Design review of a nanobody against the transcriptional regulator ClgR

The target, transcriptional regulator ClgR: MASLVREVIGEVLRGARTSQGRTLREVSDAARVSLGYLSEVERGRKEPSSELLNAICDALRVPLSEVLLDAGERMAREERAAHTATTIDASTKIVIPPVVSLAVA

The starting nanobody, numbered sequentially along its chain: AVQLQASGGGFVQPGGSLRLSCAASGFDSDTYAMGWFRQAPGKEREFVSAIRWLLASTYYADSVKGRFTISRDNSKNTVYLQMNSLRAEDTATYYCAAQLKGSLSLYDPNSYAYWGQGTQVTVSS

All structures and effects on binding were computed rather than measured.

The first candidate combined Leu54Tyr and Leu55Met in CDR2 with Lys101His in CDR3, and binding was predicted to suffer. The binder's Leu55 had rested against target Val12, Val62, Glu66, Val67 and Asp70, while Leu54 and Lys101 only grazed the surface. The variant could not be placed reliably. A disturbed fit against the valines was plausible, but no single substitution could be blamed.

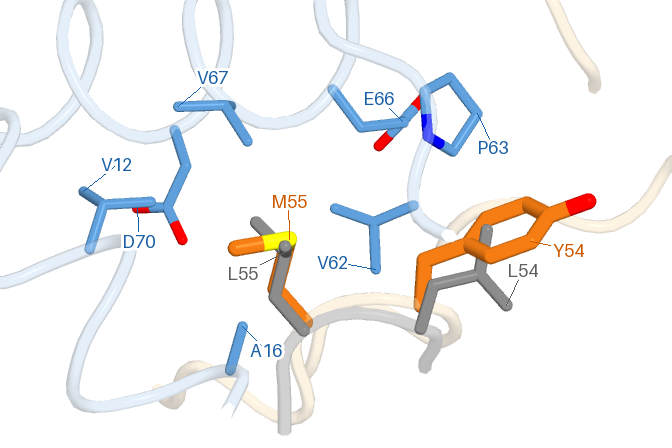
Leu55Met and Leu54Tyr near target Val12, Val62, Pro63 and Glu66, with old side chains in gray, new ones in orange and target residues in blue. In every panel, a dashed line is a polar contact in that particular model; some don't hold up in repeat predictions, and the text doesn't count them.

With Thr31Ile and Tyr32Arg in CDR1, together with Leu54Ser, the binder's predicted affinity fell below that of the starting design. Neither CDR1 residue had held a steady contact, and Leu54 had only brushed target Val62, Pro63 and Glu66. No dependable pose emerged, and those sparse contacts did not explain the loss.

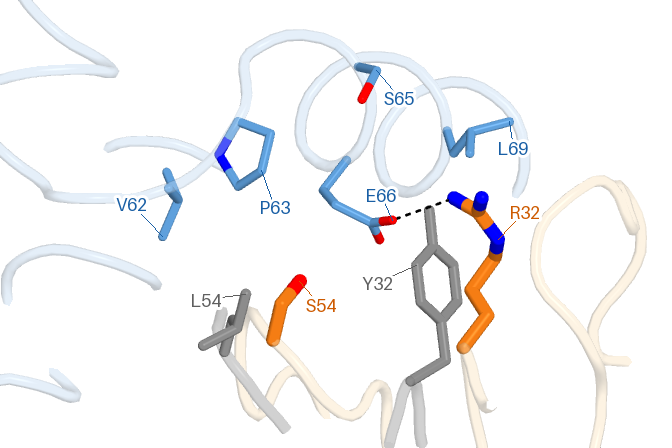
Leu54Ser and Tyr32Arg beside target Val62, Pro63, Ser65, Glu66 and Leu69.

According to the prediction, a candidate with Leu54Thr alone bound worse than the starting design. Threonine is shorter and more polar than leucine and branches closer to the backbone. Its placement was uncertain, but the result suggested that binder position 54 mattered more than its light contacts implied, perhaps through the shape of CDR2.

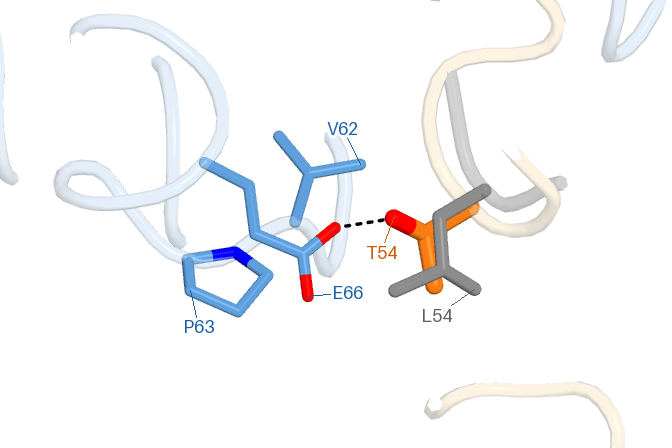
Leu54Thr beside target Val62, Pro63 and Glu66.

Given Leu54Ile, Leu55Tyr and Leu106Asp, modelled binding dropped sharply, and the starting sequence remained the working design. Without a reliable pose, the causes could only be inferred. Tyrosine may have been too bulky for the valine patch under the binder's Leu55, and aspartate put a negative charge where Leu106 had lightly touched target Glu73.

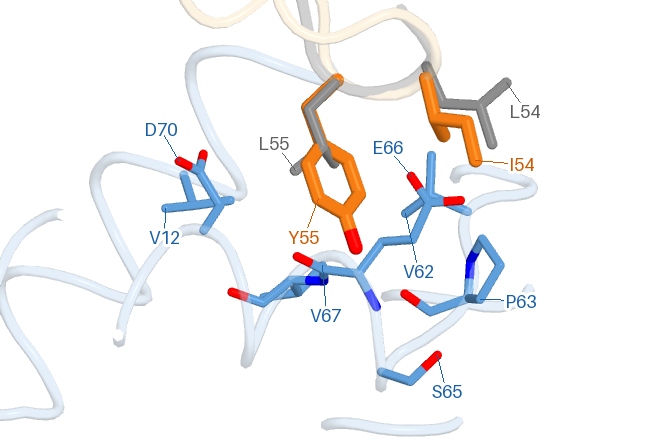
Leu55Tyr and Leu54Ile laid onto the earlier pose, near target Val12, Val62, Pro63 and Glu66.

In the model, Gln99Phe in CDR3 made the binder stickier toward the target, and this candidate became the working design. Neither the glutamine nor the phenylalanine touched the target steadily, so contacts did not account for the gain. The aromatic ring may have helped to organize the loop.

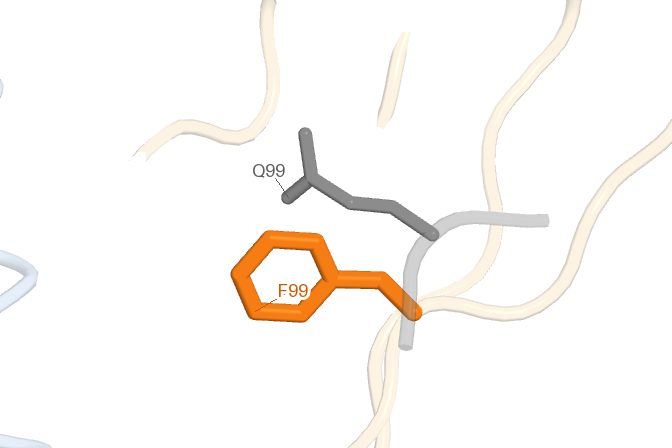
Gln99Phe, with no target residue close enough to be drawn.

A candidate carrying Leu54Ser, Ala56Gly and Lys101Arg was expected to bind more weakly than the working design. The binder's Leu54 had skimmed target Ser19, Val62 and Pro63, Ala56 had just reached Ser19, and Lys101 had no steady partner. The variant found no convincing pose. Two smaller residues might have loosened CDR2, though their effect could not be separated from the arginine's.

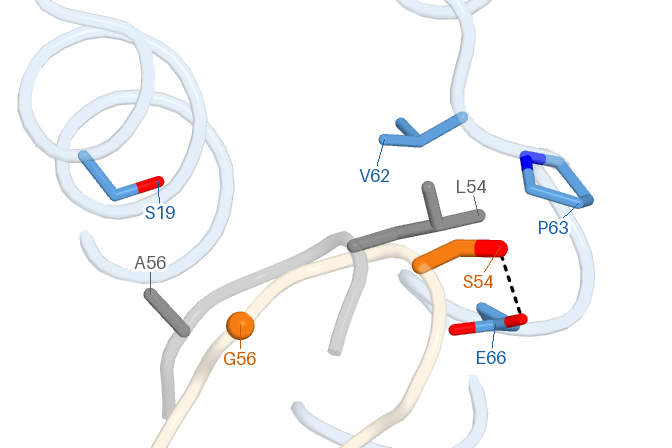
Leu54Ser and Ala56Gly near target Ser19, Val62, Pro63 and Glu66.

When Tyr32Asn, Arg52Ile and Tyr107Glu were made together, predicted binding improved, and all three were carried forward. In CDR2, Arg52 had formed a salt bridge with target Asp70. Isoleucine gave that up but kept the packing against Leu69 and Asp70 and extended it to Glu66. In CDR3, Tyr107 had lain against target Glu73 and Arg77, hydrogen bonding to the latter. Glutamate instead formed salt bridges with Arg77 and Arg80, although it sat near the like charge of Glu73. The binder's Asn32 made light contact with target Ser65, Glu66 and Leu69, where tyrosine had made no steady contact.

Nearby, the backbone of binder residues 54 and 55 gained hydrogen bonds to target Glu66, and Tyr59 gained one to the backbone of target Asp70. The binder's Lys65 no longer sat near the like-charged target Arg77, while Leu55 lost target Val67 and Ser57 lost its bond to target Arg74. A compact side chain at 52 may have let CDR2 settle more snugly, but the credit belonged to the set.

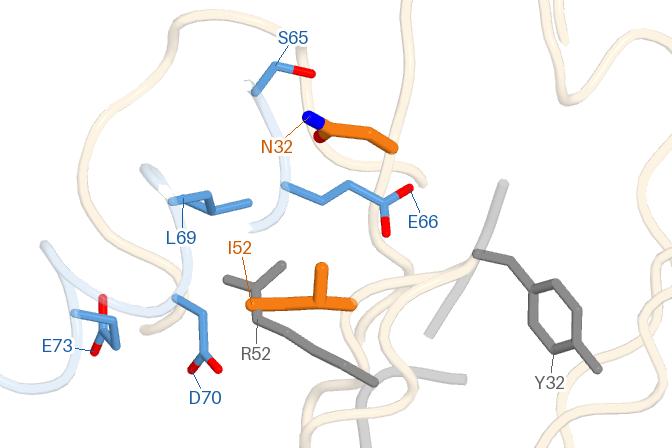
Arg52Ile and Tyr32Asn facing target Ser65, Glu66, Leu69, Asp70 and Glu73.

With Asn32Leu, Tyr59Asn and Leu106Asn, the binder's computed affinity fell. Its Tyr59 had hydrogen bonded to both the side chain and backbone of target Asp70 while leaning on Glu73 and Arg77. The shorter asparagine reached only Arg77. Binder Leu32 lost the light contacts of Asn32, whereas Asn106 kept leucine's packing and backbone bond with target Glu73. Elsewhere, Ile52 came away from target Glu66 and Leu69, and Leu54 lost its backbone bond to Glu66. Losing the tyrosine seemed the likeliest cause, though it was not tested alone.

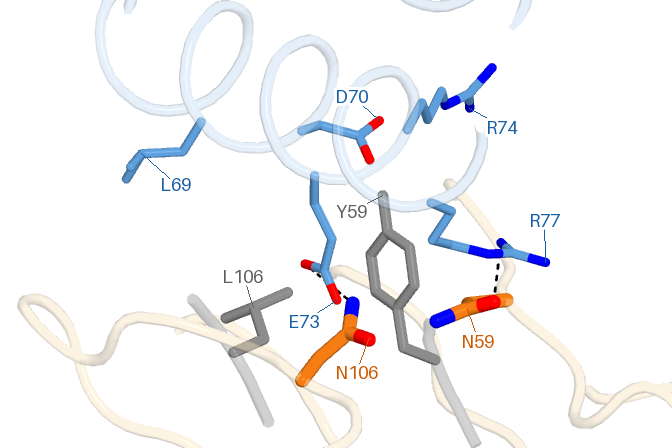
Tyr59Asn and Leu106Asn beside target Leu69, Asp70, Glu73, Arg74 and Arg77.

According to the prediction, the candidate with Ile52Arg, Phe99Gln and Glu107Ser bound far worse than the working design. Binder Arg52 regained its salt bridge with target Asp70 but lacked isoleucine's packing on Glu66 and Leu69. Phe99 had by now come to rest on target Leu69, a contact that glutamine lost, and Ser107 could not replace the salt bridges to target Arg77 and Arg80. The pose shifted, breaking the binder's backbone bonds to target Glu66 and Glu73. The restored salt bridge apparently did not make up for these losses.

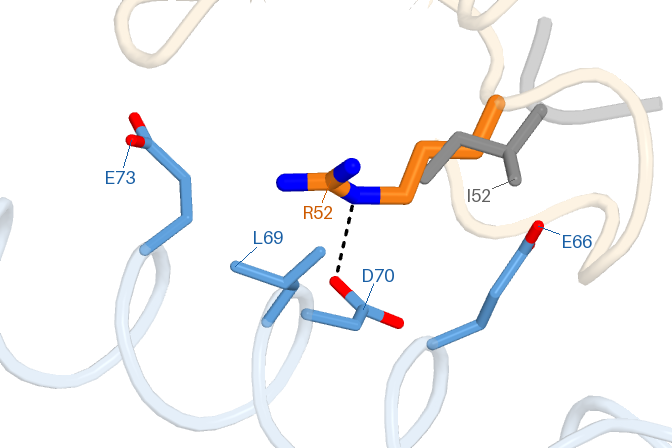
Ile52Arg facing target Glu66, Leu69, Asp70 and Glu73.

Given Ser57Tyr, Tyr59Asp and Glu107Tyr, predicted binding dropped steeply. The binder's Ser57 and Tyr59 had both hydrogen bonded to target Asp70, and Glu107 had paired with target Arg77 and Arg80. The new contacts could not be established. A ring at 57 may have crowded the site, and aspartate at 59 would have replaced a hydrogen bond donor with a charge that repels Asp70.

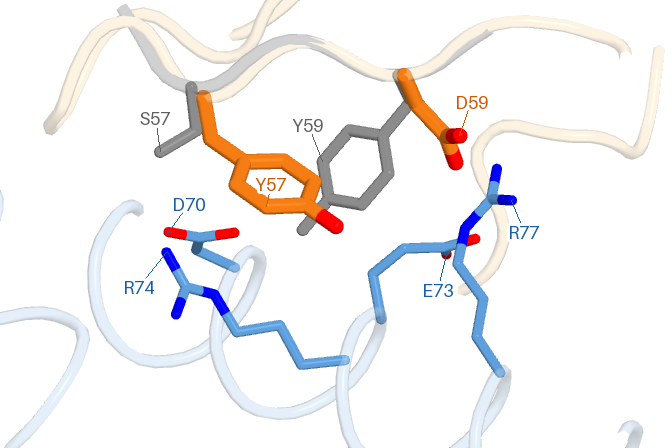
Tyr59Asp and Ser57Tyr laid onto the earlier pose, near target Asp70, Glu73, Arg74 and Arg77.

In the model, Glu107Gln left the binder about as sticky as before, and the working design kept its glutamate. Glutamine gave up the salt bridges with target Arg77 and Arg80, but replaced the repulsion from Glu73 with a hydrogen bond. These effects may have roughly cancelled, suggesting that a negative charge was not essential on this mixed patch.

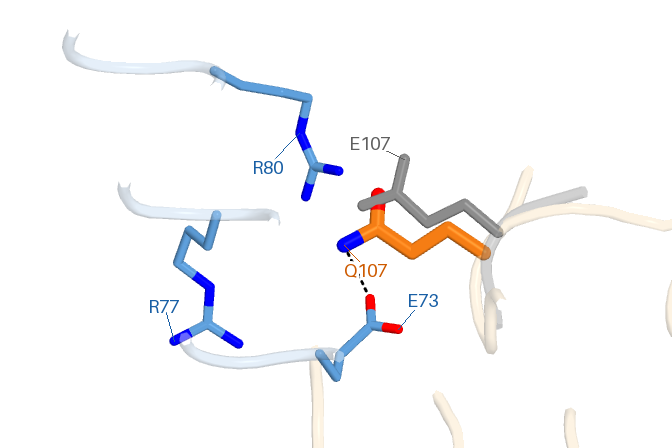
Glu107Gln among target Glu73, Arg77 and Arg80.

The Leu55Arg candidate was expected to bind far more weakly than the working design. Leucine had nestled against target Val12, Val62, Glu66 and Asp70, with its backbone bonded to Glu66. Arginine yielded no trustworthy pose. Despite the acidic residues nearby, a long, charged side chain probably suited the valines poorly, and here the loss could be assigned to binder position 55 alone.

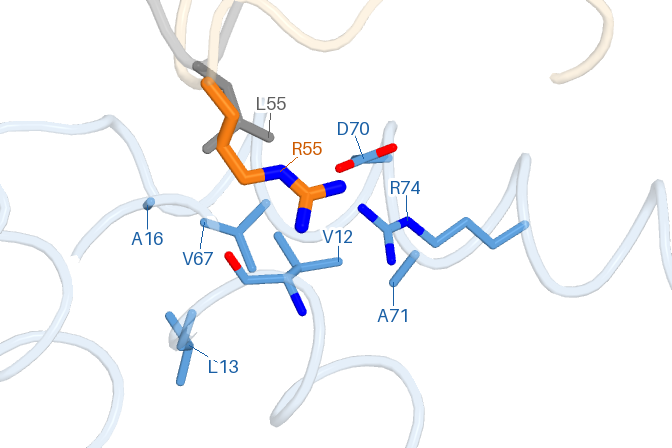
Leu55Arg laid onto the earlier pose, near target Val12, Leu13, Ala16, Val67 and Asp70.

When Asn32Ser, Leu54Ile and Leu55Tyr were made, predicted binding was severely compromised. The binder's Asn32 had touched the target only lightly, but Leu54 had lain against target Pro63 and Glu66, and both leucines had made backbone bonds to Glu66. The variant could not be positioned with confidence. The same pair at 54 and 55 had accompanied an earlier large loss, which pointed to a poor CDR2 fit without singling out either residue.

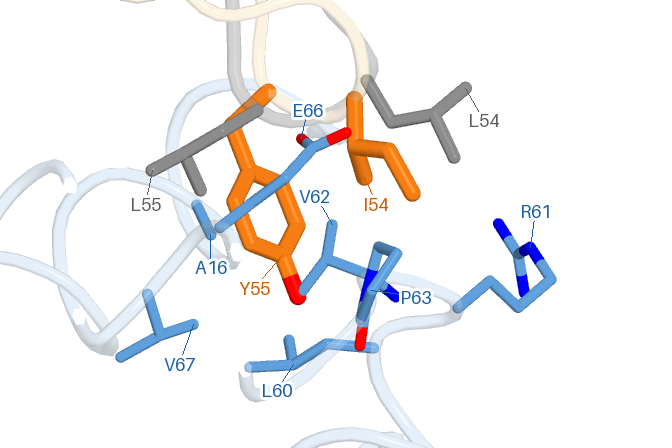
Leu55Tyr and Leu54Ile laid onto the earlier pose, near target Ala16, Val62, Pro63, Glu66 and Val67.

With Lys101Arg, Ser105Leu and Glu107Tyr, all in CDR3, the binder's modelled affinity declined. Arg101 grazed target Ser65 just as lysine had, and Leu105 added only a faint contact with target Ala76. The clearest change was at 107, where tyrosine merely brushed target Glu73 and Arg80. It lost the salt bridges without the compensating hydrogen bond that glutamine had made, a plausible reason for the decline.

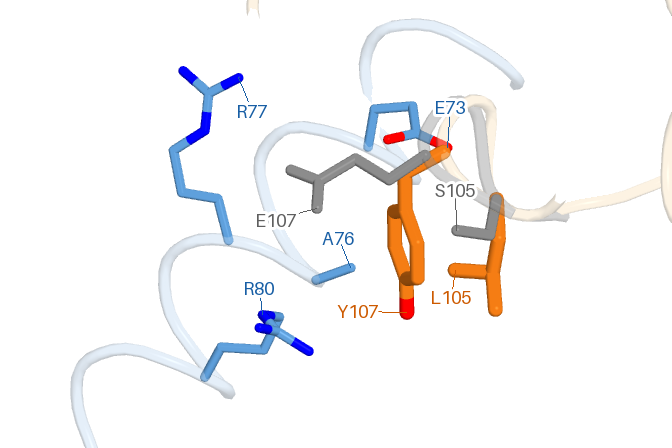
Glu107Tyr and Ser105Leu beside target Glu73, Ala76, Arg77 and Arg80.

According to the prediction, the Trp53Asn candidate bound about as well as the working design, and it was not adopted. At this CDR2 position, both residues made only glancing contact with target Glu66, although the binder's Leu55 regained target Val67 in the variant. The large indole ring seemed to contribute little to the interface.

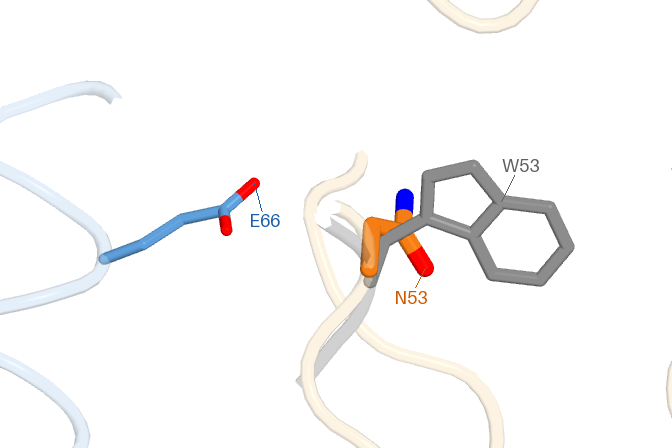
Trp53Asn beside target Glu66.

Given Leu54Thr, Ala56Gly and Leu104Ile, computed binding rose, and this candidate became the working design. Binder Thr54 kept leucine's contact with target Pro63 and its backbone bond to Glu66. It also packed against Val62 and exchanged packing on Glu66 for a side-chain hydrogen bond, a good match for a residue with both a methyl and a hydroxyl group. Gly56, like alanine, had no steady contact, and Ile104, like leucine, only skimmed target Glu73. Because Leu54Thr alone had lowered predicted binding in the starting design, any benefit probably depended on the substitutions adopted since then or on its companions, perhaps the flexible glycine.

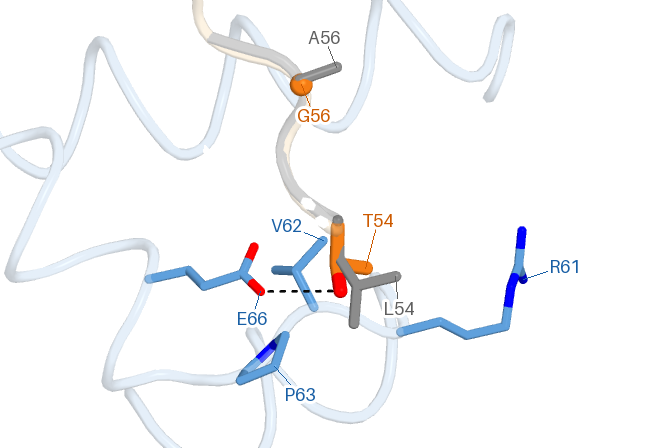
Leu54Thr and Ala56Gly near target Arg61, Val62, Pro63 and Glu66.

In the model, Thr54Phe, Lys101Asn and Leu106Tyr made the binder much less sticky than the working design. Phenylalanine removed the hydroxyl that had bonded to target Glu66, and tyrosine replaced a leucine fitted against target Leu69 and Glu73. Lys101 had scarcely reached target Ser65. No reliable pose was found, so crowding by either ring remained a conjecture.

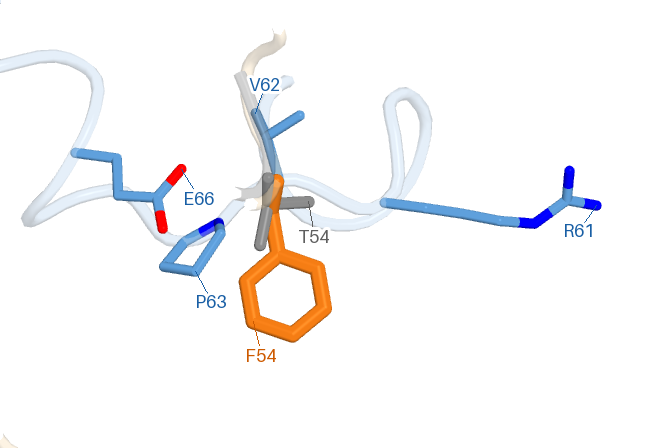
Thr54Phe near target Arg61, Val62, Pro63 and Glu66.

The best design overall carried Tyr32Asn, Arg52Ile, Leu54Thr, Ala56Gly, Gln99Phe, Leu104Ile and Tyr107Glu. It was predicted to bind far better than the starting nanobody, with moderate confidence in the modelled interface.

Its sequence: AVQLQASGGGFVQPGGSLRLSCAASGFDSDTNAMGWFRQAPGKEREFVSAIIWTLGSTYYADSVKGRFTISRDNSKNTVYLQMNSLRAEDTATYYCAAFLKGSISLEDPNSYAYWGQGTQVTVSS

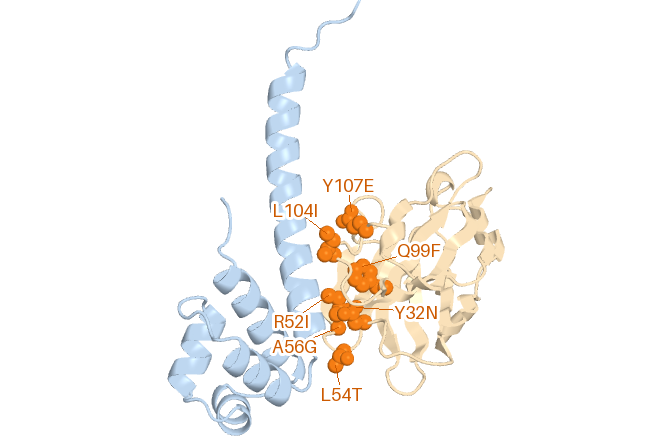
The whole final complex, with the target in pale blue, the binder in pale orange and side chains that differ from the start as orange spheres.

The predictions favored a binder that followed the target helix from Glu66 to Arg80, with CDR2 also reaching Val12 and the loop residues Val62 and Pro63. In CDR2, they favored leucine at 55 against the valines, a compact hydrophobic isoleucine at 52 beside target Leu69, and the hydrogen bond donors Ser57 and Tyr59 facing target Asp70. Threonine at 54 bonded to target Glu66, but was favored only in the later design, alongside Gly56 and Ile104. The binder's Asn32 rested on Glu66 as well. In CDR3, the hydrophobic Phe99 and Leu106 covered target Leu69, and position 107 was served about equally by glutamate paired with the target's arginines or glutamine bonded to its Glu73.

The predictions most clearly disfavored arginine at binder position 55. On the weaker evidence of combined substitutions, they also argued against aromatic rings at 54 or 55, short replacements for Tyr59, serine or tyrosine at 107, and changes that cost the binder its backbone hydrogen bonds to target Glu66.